Scientist: The target is Streptomyces RNA polymerase: MWPVDVHRPGTYAEFEAYVAGAAGRLLHVAVLLTAEPLEEPAAARRLLAGALARTYAQWRRVRRDDPYDHTRRELCAAFARTGRRHHGGRGLLAPLGPLERLVLVLRVYEGVAEEVTAAQLGLPAERVRALCARGVAAVRSREAA

The starting binder is: MKITRKSITEKEWEFLMEMFEDDEGDLQAIYEADPEGLYEFLKILLEMFKRIFFEKFGDRDGKPTEEDFYKFR

The two are predicted to dock like this:
Amino acid sequence: MWPVDVHRPGTYAEFEAYVAGAAGRLLHVAVLLTAEPLEEPAAARRLLAGALARTYAQWRRVRRDDPYDHTRRELCAAFARTGRRHHGGRGLLAPLGPLERLVLVLRVYEGVAEEVTAAQLGLPAERVRALCARGVAAVRSREAA
Amino acid sequence: MKITRKSITEKEWEFLMEMFEDDEGDLQAIYEADPEGLYEFLKILLEMFKRIFFEKFGDRDGKPTEEDFYKFR
Repeated sequence: MWPVDVHRPGTYAEFEAYVAGAAGRLLHVAVLLTAEPLEEPAAARRLLAGALARTYAQWRRVRRDDPYDHTRRELCAAFARTGRRHHGGRGLLAPLGPLERLVLVLRVYEGVAEEVTAAQLGLPAERVRALCARGVAAVRSREAA
Repeated sequence: MKITRKSITEKEWEFLMEMFEDDEGDLQAIYEADPEGLYEFLKILLEMFKRIFFEKFGDRDGKPTEEDFYKFR
């Protein structure tokens, strides 16, 4: 008997093509969150690897919807669970707390709508607005210095 | 002779396993969804990280090697 999973080349090839197109930007998202230097993004690589693993495990369902959005949600959720472990970095968002980084990355870098960001993070929309405003102000203050 | 599919080396395996060291559930979820797919997933992931690394350093004098890749863990 020939296994069905071995003969689904569209499954593996499609995921491979997805990863090839999406991984660079998603690694950047992860690096912004972890505040690591781009040269040594060990924590960001772990976050991305885990997010891709969870995406692949659900690939049949996810491939028919927005797989980039799915992987990004998984990546952000993983960061949120471990966010306090990423203090002391030297990256652009290092002065920001983990929640401010999540809001700023989703709202500004990824262009996710305020209401969608709020729903994803389990926050009131006005809290997302306030966190975004504080994050932008902090980044502008750093640039001026 | 037929070209065989490349196997994951011991160094490649070590690199991959460190990424999931803190959360075994990620790989278990893949195994439960697609047991034969775990190997294919790991190969795709390795290719992804190698590609990102070599694109980043591909313009340097002295071409980066696979050993250089493992040094930037």

Colleague: All structures and binding effects here are computed predictions, not measurements.

Scientist: Would the binder lose its grip with the replacements F20Y and F41Y?

Colleague: Yes, its predicted grip loosens greatly. Both rings keep their neighbors, and the added hydroxyls hydrogen-bond to the target's backbone. Those bonds may not repay the cost of burying polar groups on the greasy surface around target Ala49 and Ala53.

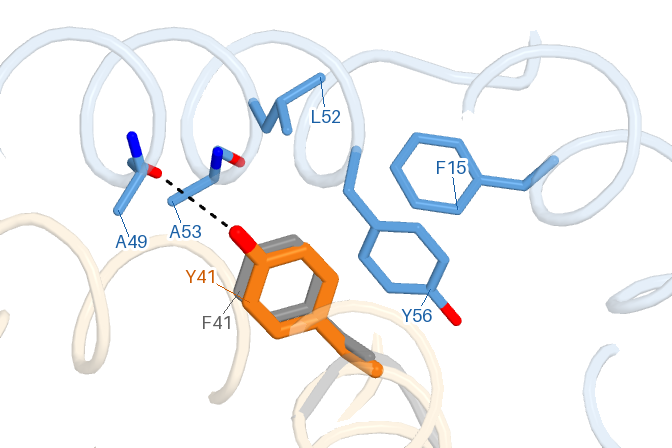
F41Y beside target Phe15, Ala49, Leu52, Ala53 and Tyr56, with the old side chain gray, the new orange and target residues blue. Throughout, dashed lines are the polar contacts of just the one model drawn; the text follows the consensus of the predictions, so the two can differ.

Scientist: Are E18Q and I30D expected to increase affinity?

Colleague: No, a large decrease is expected. Binder Ile30 rests against target Ala53 and Tyr56, while binder Glu18 only grazes target Arg46. A charge probably suits that nonpolar patch poorly, but the mutant cannot be placed reliably, so its contacts are unknown.

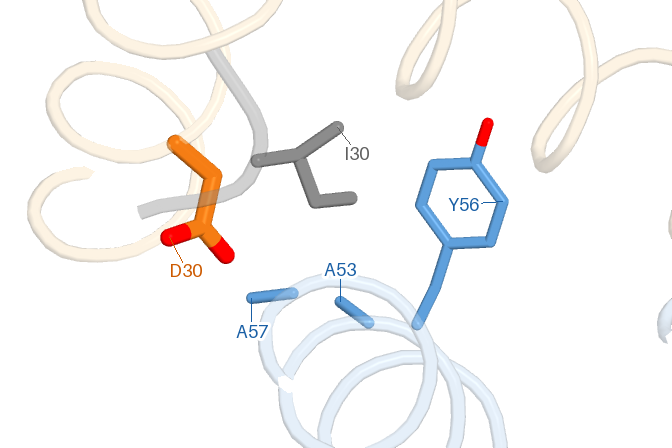
I30D laid onto the earlier pose, with target Ala53, Tyr56 and Ala57.

Scientist: Is it true that P35R and G37M would leave binding unaffected?

Colleague: No, predicted binding drops. Binder position 35 makes no lasting contact either way. The backbone hydrogen bond from binder Gly37 to target Tyr56 gives way to methionine packing, so a side chain here may obstruct close approach.

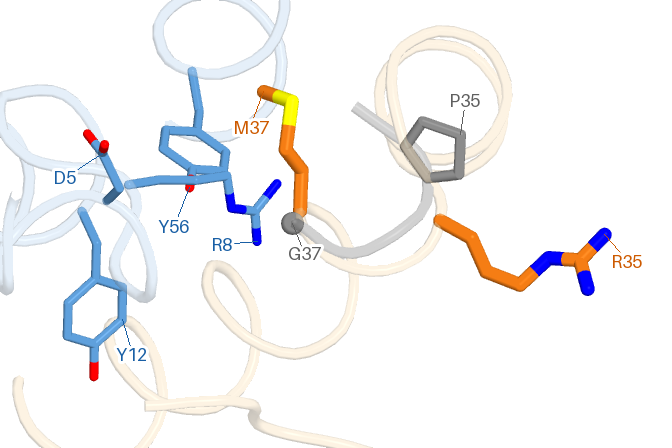
G37M and P35R with target Asp5, Arg8, Tyr12 and Tyr56.

Scientist: Would a mutant with D23E and F49Q lose grip?

Colleague: Yes, its modelled grip loosens. Binder Phe49 lies against target Arg45 and Ala49; glutamine hydrogen-bonds to the arginine but leaves the alanine, plausibly sacrificing hydrophobic cover. Binder residue 23 merely swaps a glancing contact with target Arg54 for one with Arg81.

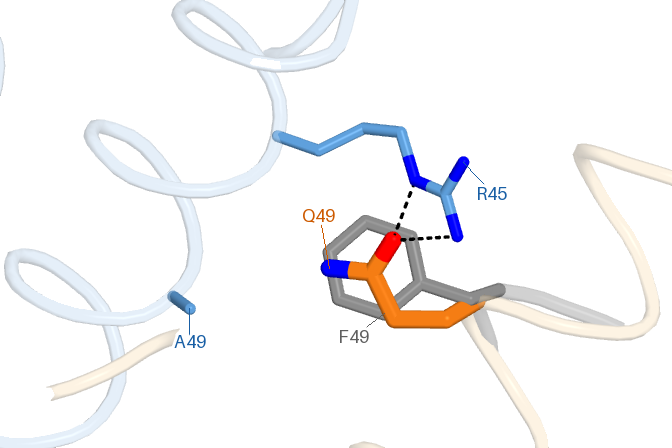
F49Q with target Arg45 and Ala49.

Scientist: Should D34I with I44N raise affinity?

Colleague: No, a steep fall is expected, with a different pose. Binder residue 34 loses hydrogen bonds to target Tyr12 and Tyr56, simply leaning on the latter. Binder residue 44 leaves target Phe15, Glu16 and Val19 to bond with the backbone of target Met1. Reversing both polarities seems to mismatch the original site.

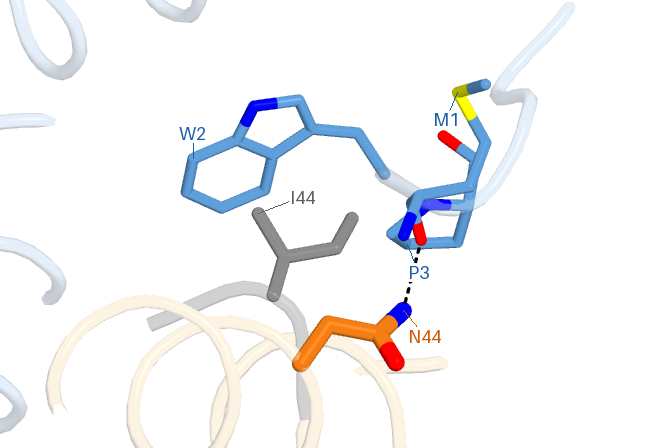
I44N with target Met1, Trp2 and Pro3, the old binder laid onto the new pose.

Scientist: Would D26F and I52V leave binding unchanged?

Colleague: No, computed binding falls. Binder Phe26 touches target Trp2, Ala53, Arg54 and Ala57 but forfeits aspartate's salt bridge to Arg54. The shorter binder Val52 loses target Ala23 and scarcely reaches Leu27. Binder Ile30 also loses its packing, so the ring's gains apparently fail to compensate.

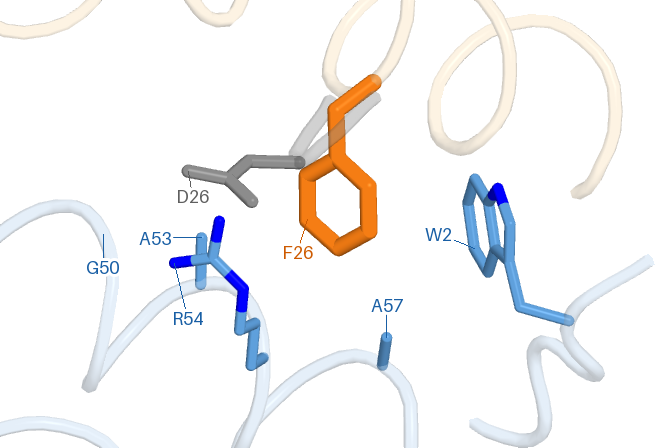
D26F with target Trp2, Ala53, Arg54 and Ala57.

Scientist: Would M19Q with F72W loosen the grip?

Colleague: No, the predicted grip tightens, making this mutant the running best. Binder Gln19 trades methionine's packing on target Arg45 and Ala49 for a hydrogen bond to Arg45. Binder Trp72 keeps the backbone bond to that arginine, lies against it and target Pro41, and hydrogen-bonds to the backbone of target Glu39. Tryptophan offers a ring NH that phenylalanine lacks, though either replacement could be responsible.

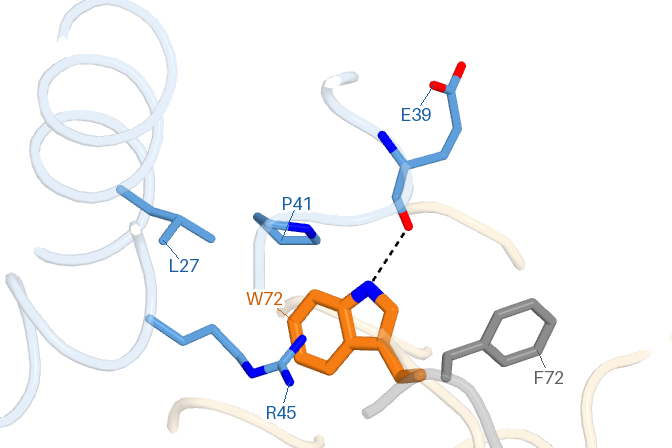
F72W with target Leu27, Glu39, Pro41 and Arg45.

Scientist: Is adding D23N and E40R expected to increase affinity?

Colleague: Yes, an increase is expected, and both join the running best. Binder residue 40 still rests on target Tyr12, and binder Asn23 only brushes target Arg46 and Arg54. Binder Phe20 gains contact with target Ala53, while binder Asp22 loses a salt bridge to target Arg46. These contacts don't clearly explain the gain.

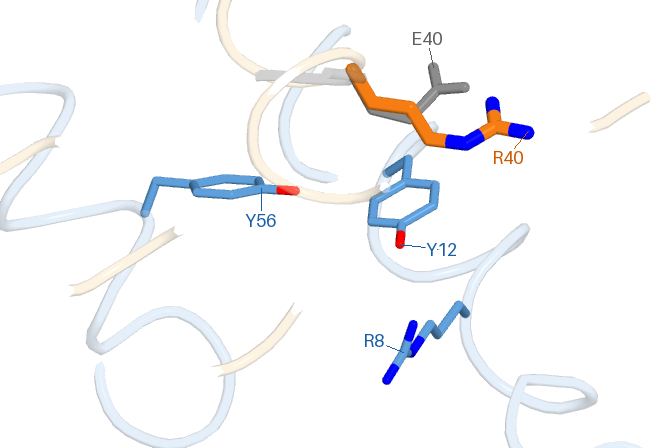
E40R with target Arg8, Tyr12 and Tyr56.

Scientist: Is binding unaffected by E36D and F41M?

Colleague: Yes, essentially unaffected in the prediction, so neither is kept. Binder Met41 retains target Phe15, Ala53 and Tyr56 but loses Leu52, which binder Leu45 picks up. A flexible hydrophobic chain apparently can stand in for the ring. Binder residue 36 remains peripheral.

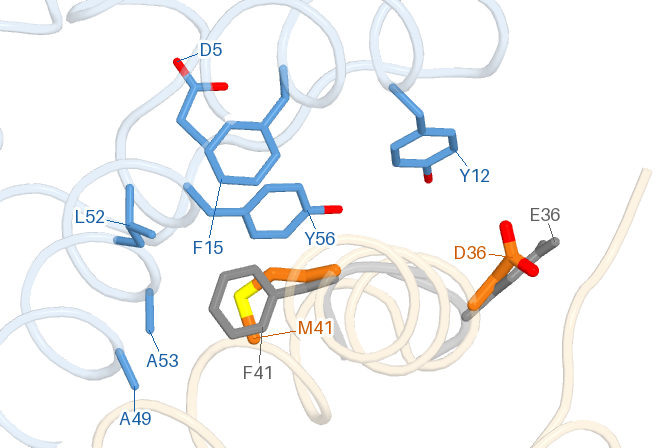
F41M and E36D with target Tyr12, Phe15, Leu52, Ala53 and Tyr56.

Scientist: Would a D22N, L45F mutant lose grip?

Colleague: Yes, its predicted grip loosens sharply. Binder residue 22 has no stable contact in either form. Binder Phe45 adds target Leu52 to leucine's contact with Ala49, but binder Met48 loses target Leu48. The ring may crowd the core.

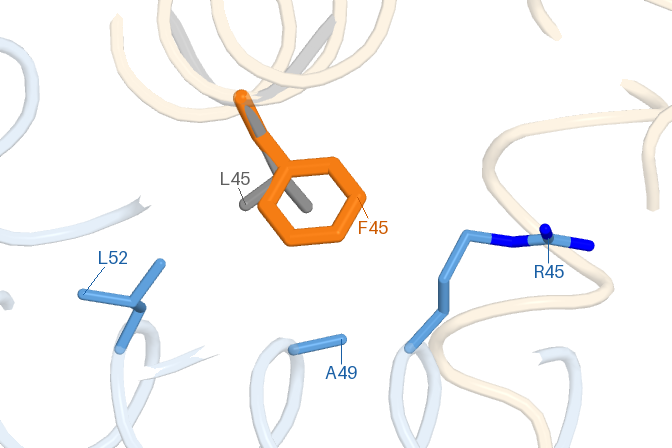
L45F with target Arg45, Ala49 and Leu52.

Scientist: Are Q19L and R73V expected to improve affinity?

Colleague: No, a decrease is expected. Binder Leu19 touches target Arg45, Arg46 and Ala49 but cannot make glutamine's hydrogen bond. The backbone of binder residue 73 switches its bond from target Ala42 to Arg45, while binder Trp72 loses its own to Arg45. Extra packing seems a poor substitute for this polar network.

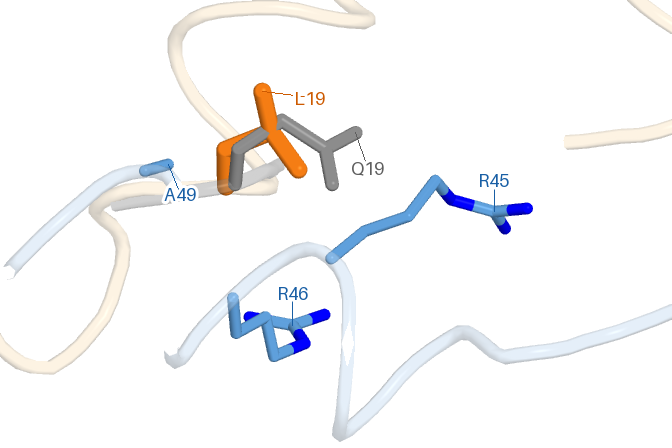
Q19L with target Arg45, Arg46 and Ala49.

Scientist: Would D22Q and W72E leave binding as it is?

Colleague: No, predicted binding drops greatly, and the pose shifts. Binder Gln22 reaches target Arg46, but binder Glu72 keeps none of tryptophan's contacts with target Glu39, Pro41 and Arg45. Binder Gln19 also loses its hydrogen bond, and binder Phe20 its packing, suggesting the ring helps seat the binder.

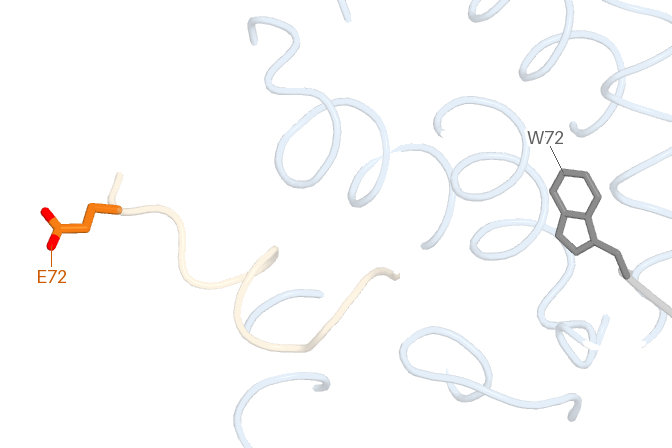
W72E, with the old binder laid onto the new pose and no target residue near enough to draw.

Scientist: Would Y39F and K56L weaken the grip?

Colleague: No, the modelled grip stays about the same, and the running best stands. Binder residue 39 stays off the interface. Binder Leu56 settles against target Leu38, which lysine only skims, without evident benefit.

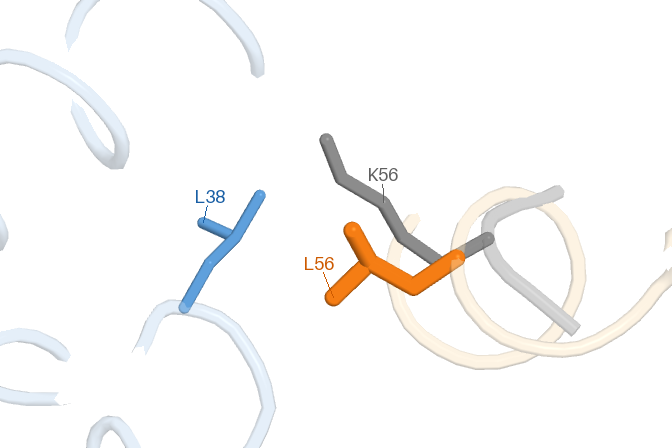
K56L with target Leu38.

Scientist: Should L45I and K56I increase affinity?

Colleague: Yes, an increase is expected, and this becomes the running best. Binder residue 45 moves from target Ala49 to Leu52, and binder Ile56 meets target Leu38 and Glu39. Elsewhere, binder Glu21 gains contact with target Arg46, and binder Asp22 a salt bridge to target Arg85. Isoleucine branches nearer the backbone than leucine and may fit better, but neither replacement is isolated.

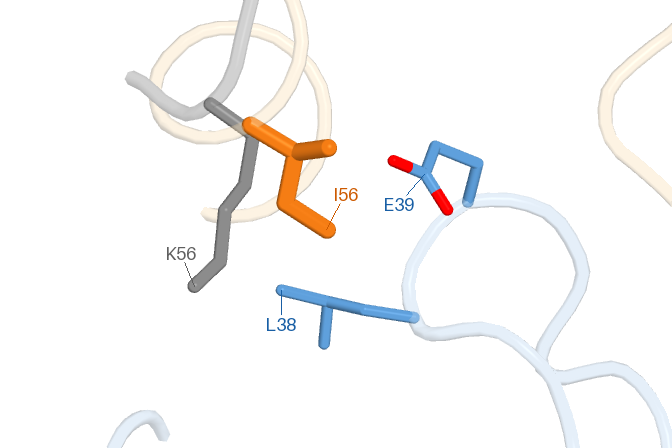
K56I with target Leu38 and Glu39.

Scientist: Is it true that E21P and W72F would leave binding unaffected?

Colleague: No, computed binding drops. Binder Pro21 still touches target Arg46. Binder Phe72 keeps its packing against target Arg45 but loses Pro41 and tryptophan's hydrogen bonds, and binder Arg73 loses its backbone bonds too. That suggests tryptophan secures the tail, although proline could also strain its own loop.

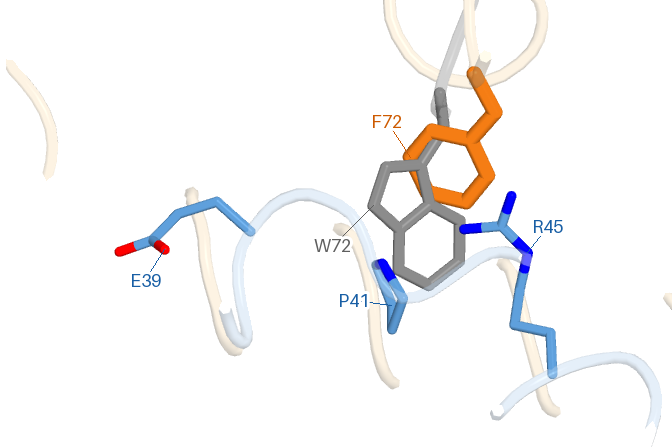
W72F with target Glu39, Pro41 and Arg45.

Scientist: Would the binder lose grip with D26E and E32A?

Colleague: No, its predicted grip is about the same, so neither is carried forward. Binder Glu26 preserves the salt bridge to target Arg54, suggesting charge matters more than length there. Binder residue 32 has no persistent contact either way.

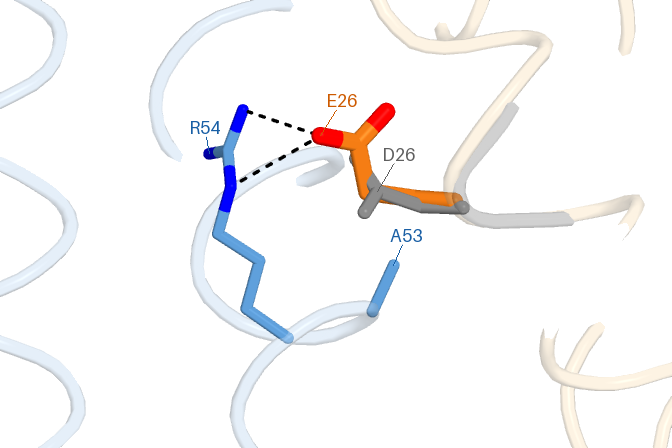
D26E with target Ala53 and Arg54.

Scientist: Are F49R and R51P expected to raise affinity?

Colleague: No, a large decrease is expected. Binder Arg49 loses the ring's contacts with target Arg45 and Ala49, perhaps repelled by that arginine. Binder Pro51 gives up a faint contact with target Ala20 and may distort the binder's third helix.

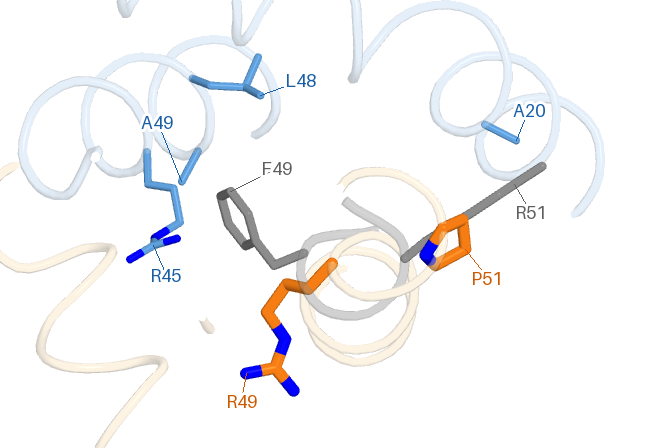
F49R and R51P with target Ala20, Arg45, Leu48 and Ala49.

Scientist: Would F41Y with F49D leave binding unaffected?

Colleague: No, predicted binding falls steeply. Binder Asp49 forms a salt bridge with target Arg45, but the ring's packing disappears, as does binder Gln19's hydrogen bond. Binder Tyr41 again bonds to the backbone of target Ala49 and Ala53. Both replacements put polar groups where nonpolar ones appear to fit better.

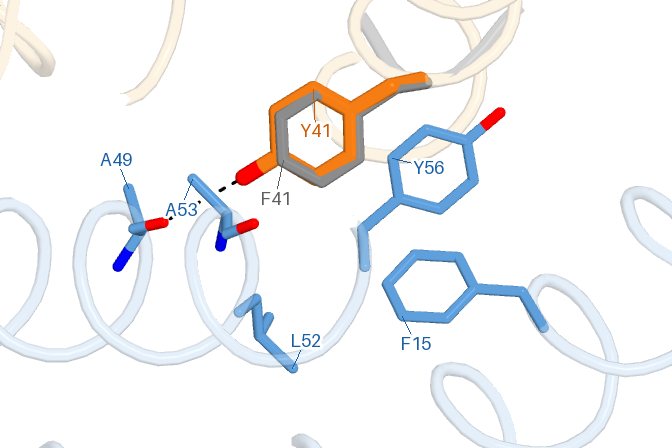
F41Y with target Phe15, Ala49, Leu52, Ala53 and Tyr56.

Scientist: Which design is best overall?

Colleague: The mutant carrying M19Q, D23N, E40R, L45I, K56I and F72W. It ranks far above the start, with a confidently predicted interface: MKITRKSITEKEWEFLMEQFEDNEGDLQAIYEADPEGLYRFLKIILEMFKRIFFEIFGDRDGKPTEEDFYKWR

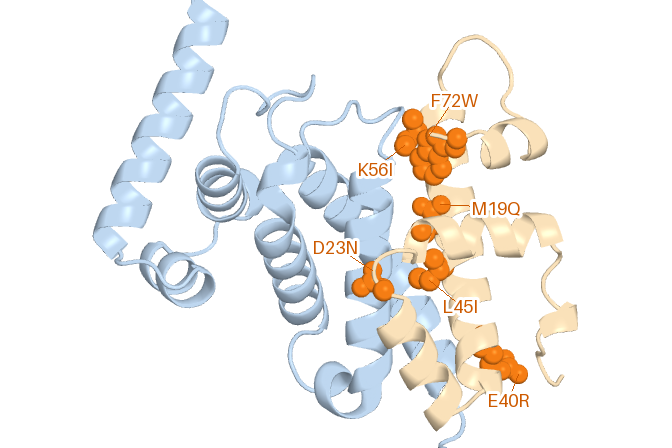
The final complex, target pale blue and binder pale orange, with side chains that differ from the start as orange spheres.

Scientist: What does this target want from a binder?

Colleague: The predictions favor a hydrophobic core against the target's helices: binder Phe20, Ile30, Ile44, Ile45, Met48, Phe49 and Ile52, with phenylalanine or methionine at 41. Along the target's loop from Leu38 to Pro41, they favor binder Ile56 and Trp72.

Around that core, they favor polar partners: binder Gln19 and the tail's backbone for target Arg45, an acid at binder position 26 for target Arg54, and binder Asp34 and Gly37 for target Tyr12 and Tyr56.

Because replacements come in pairs, individual preferences are inferences. Still, the predictions argue against polar groups at binder positions 30, 41, 44 and 49, extra bulk at 37 or 45, and proline within the third helix. Here a new hydrogen bond or salt bridge does not appear to make up for lost core packing.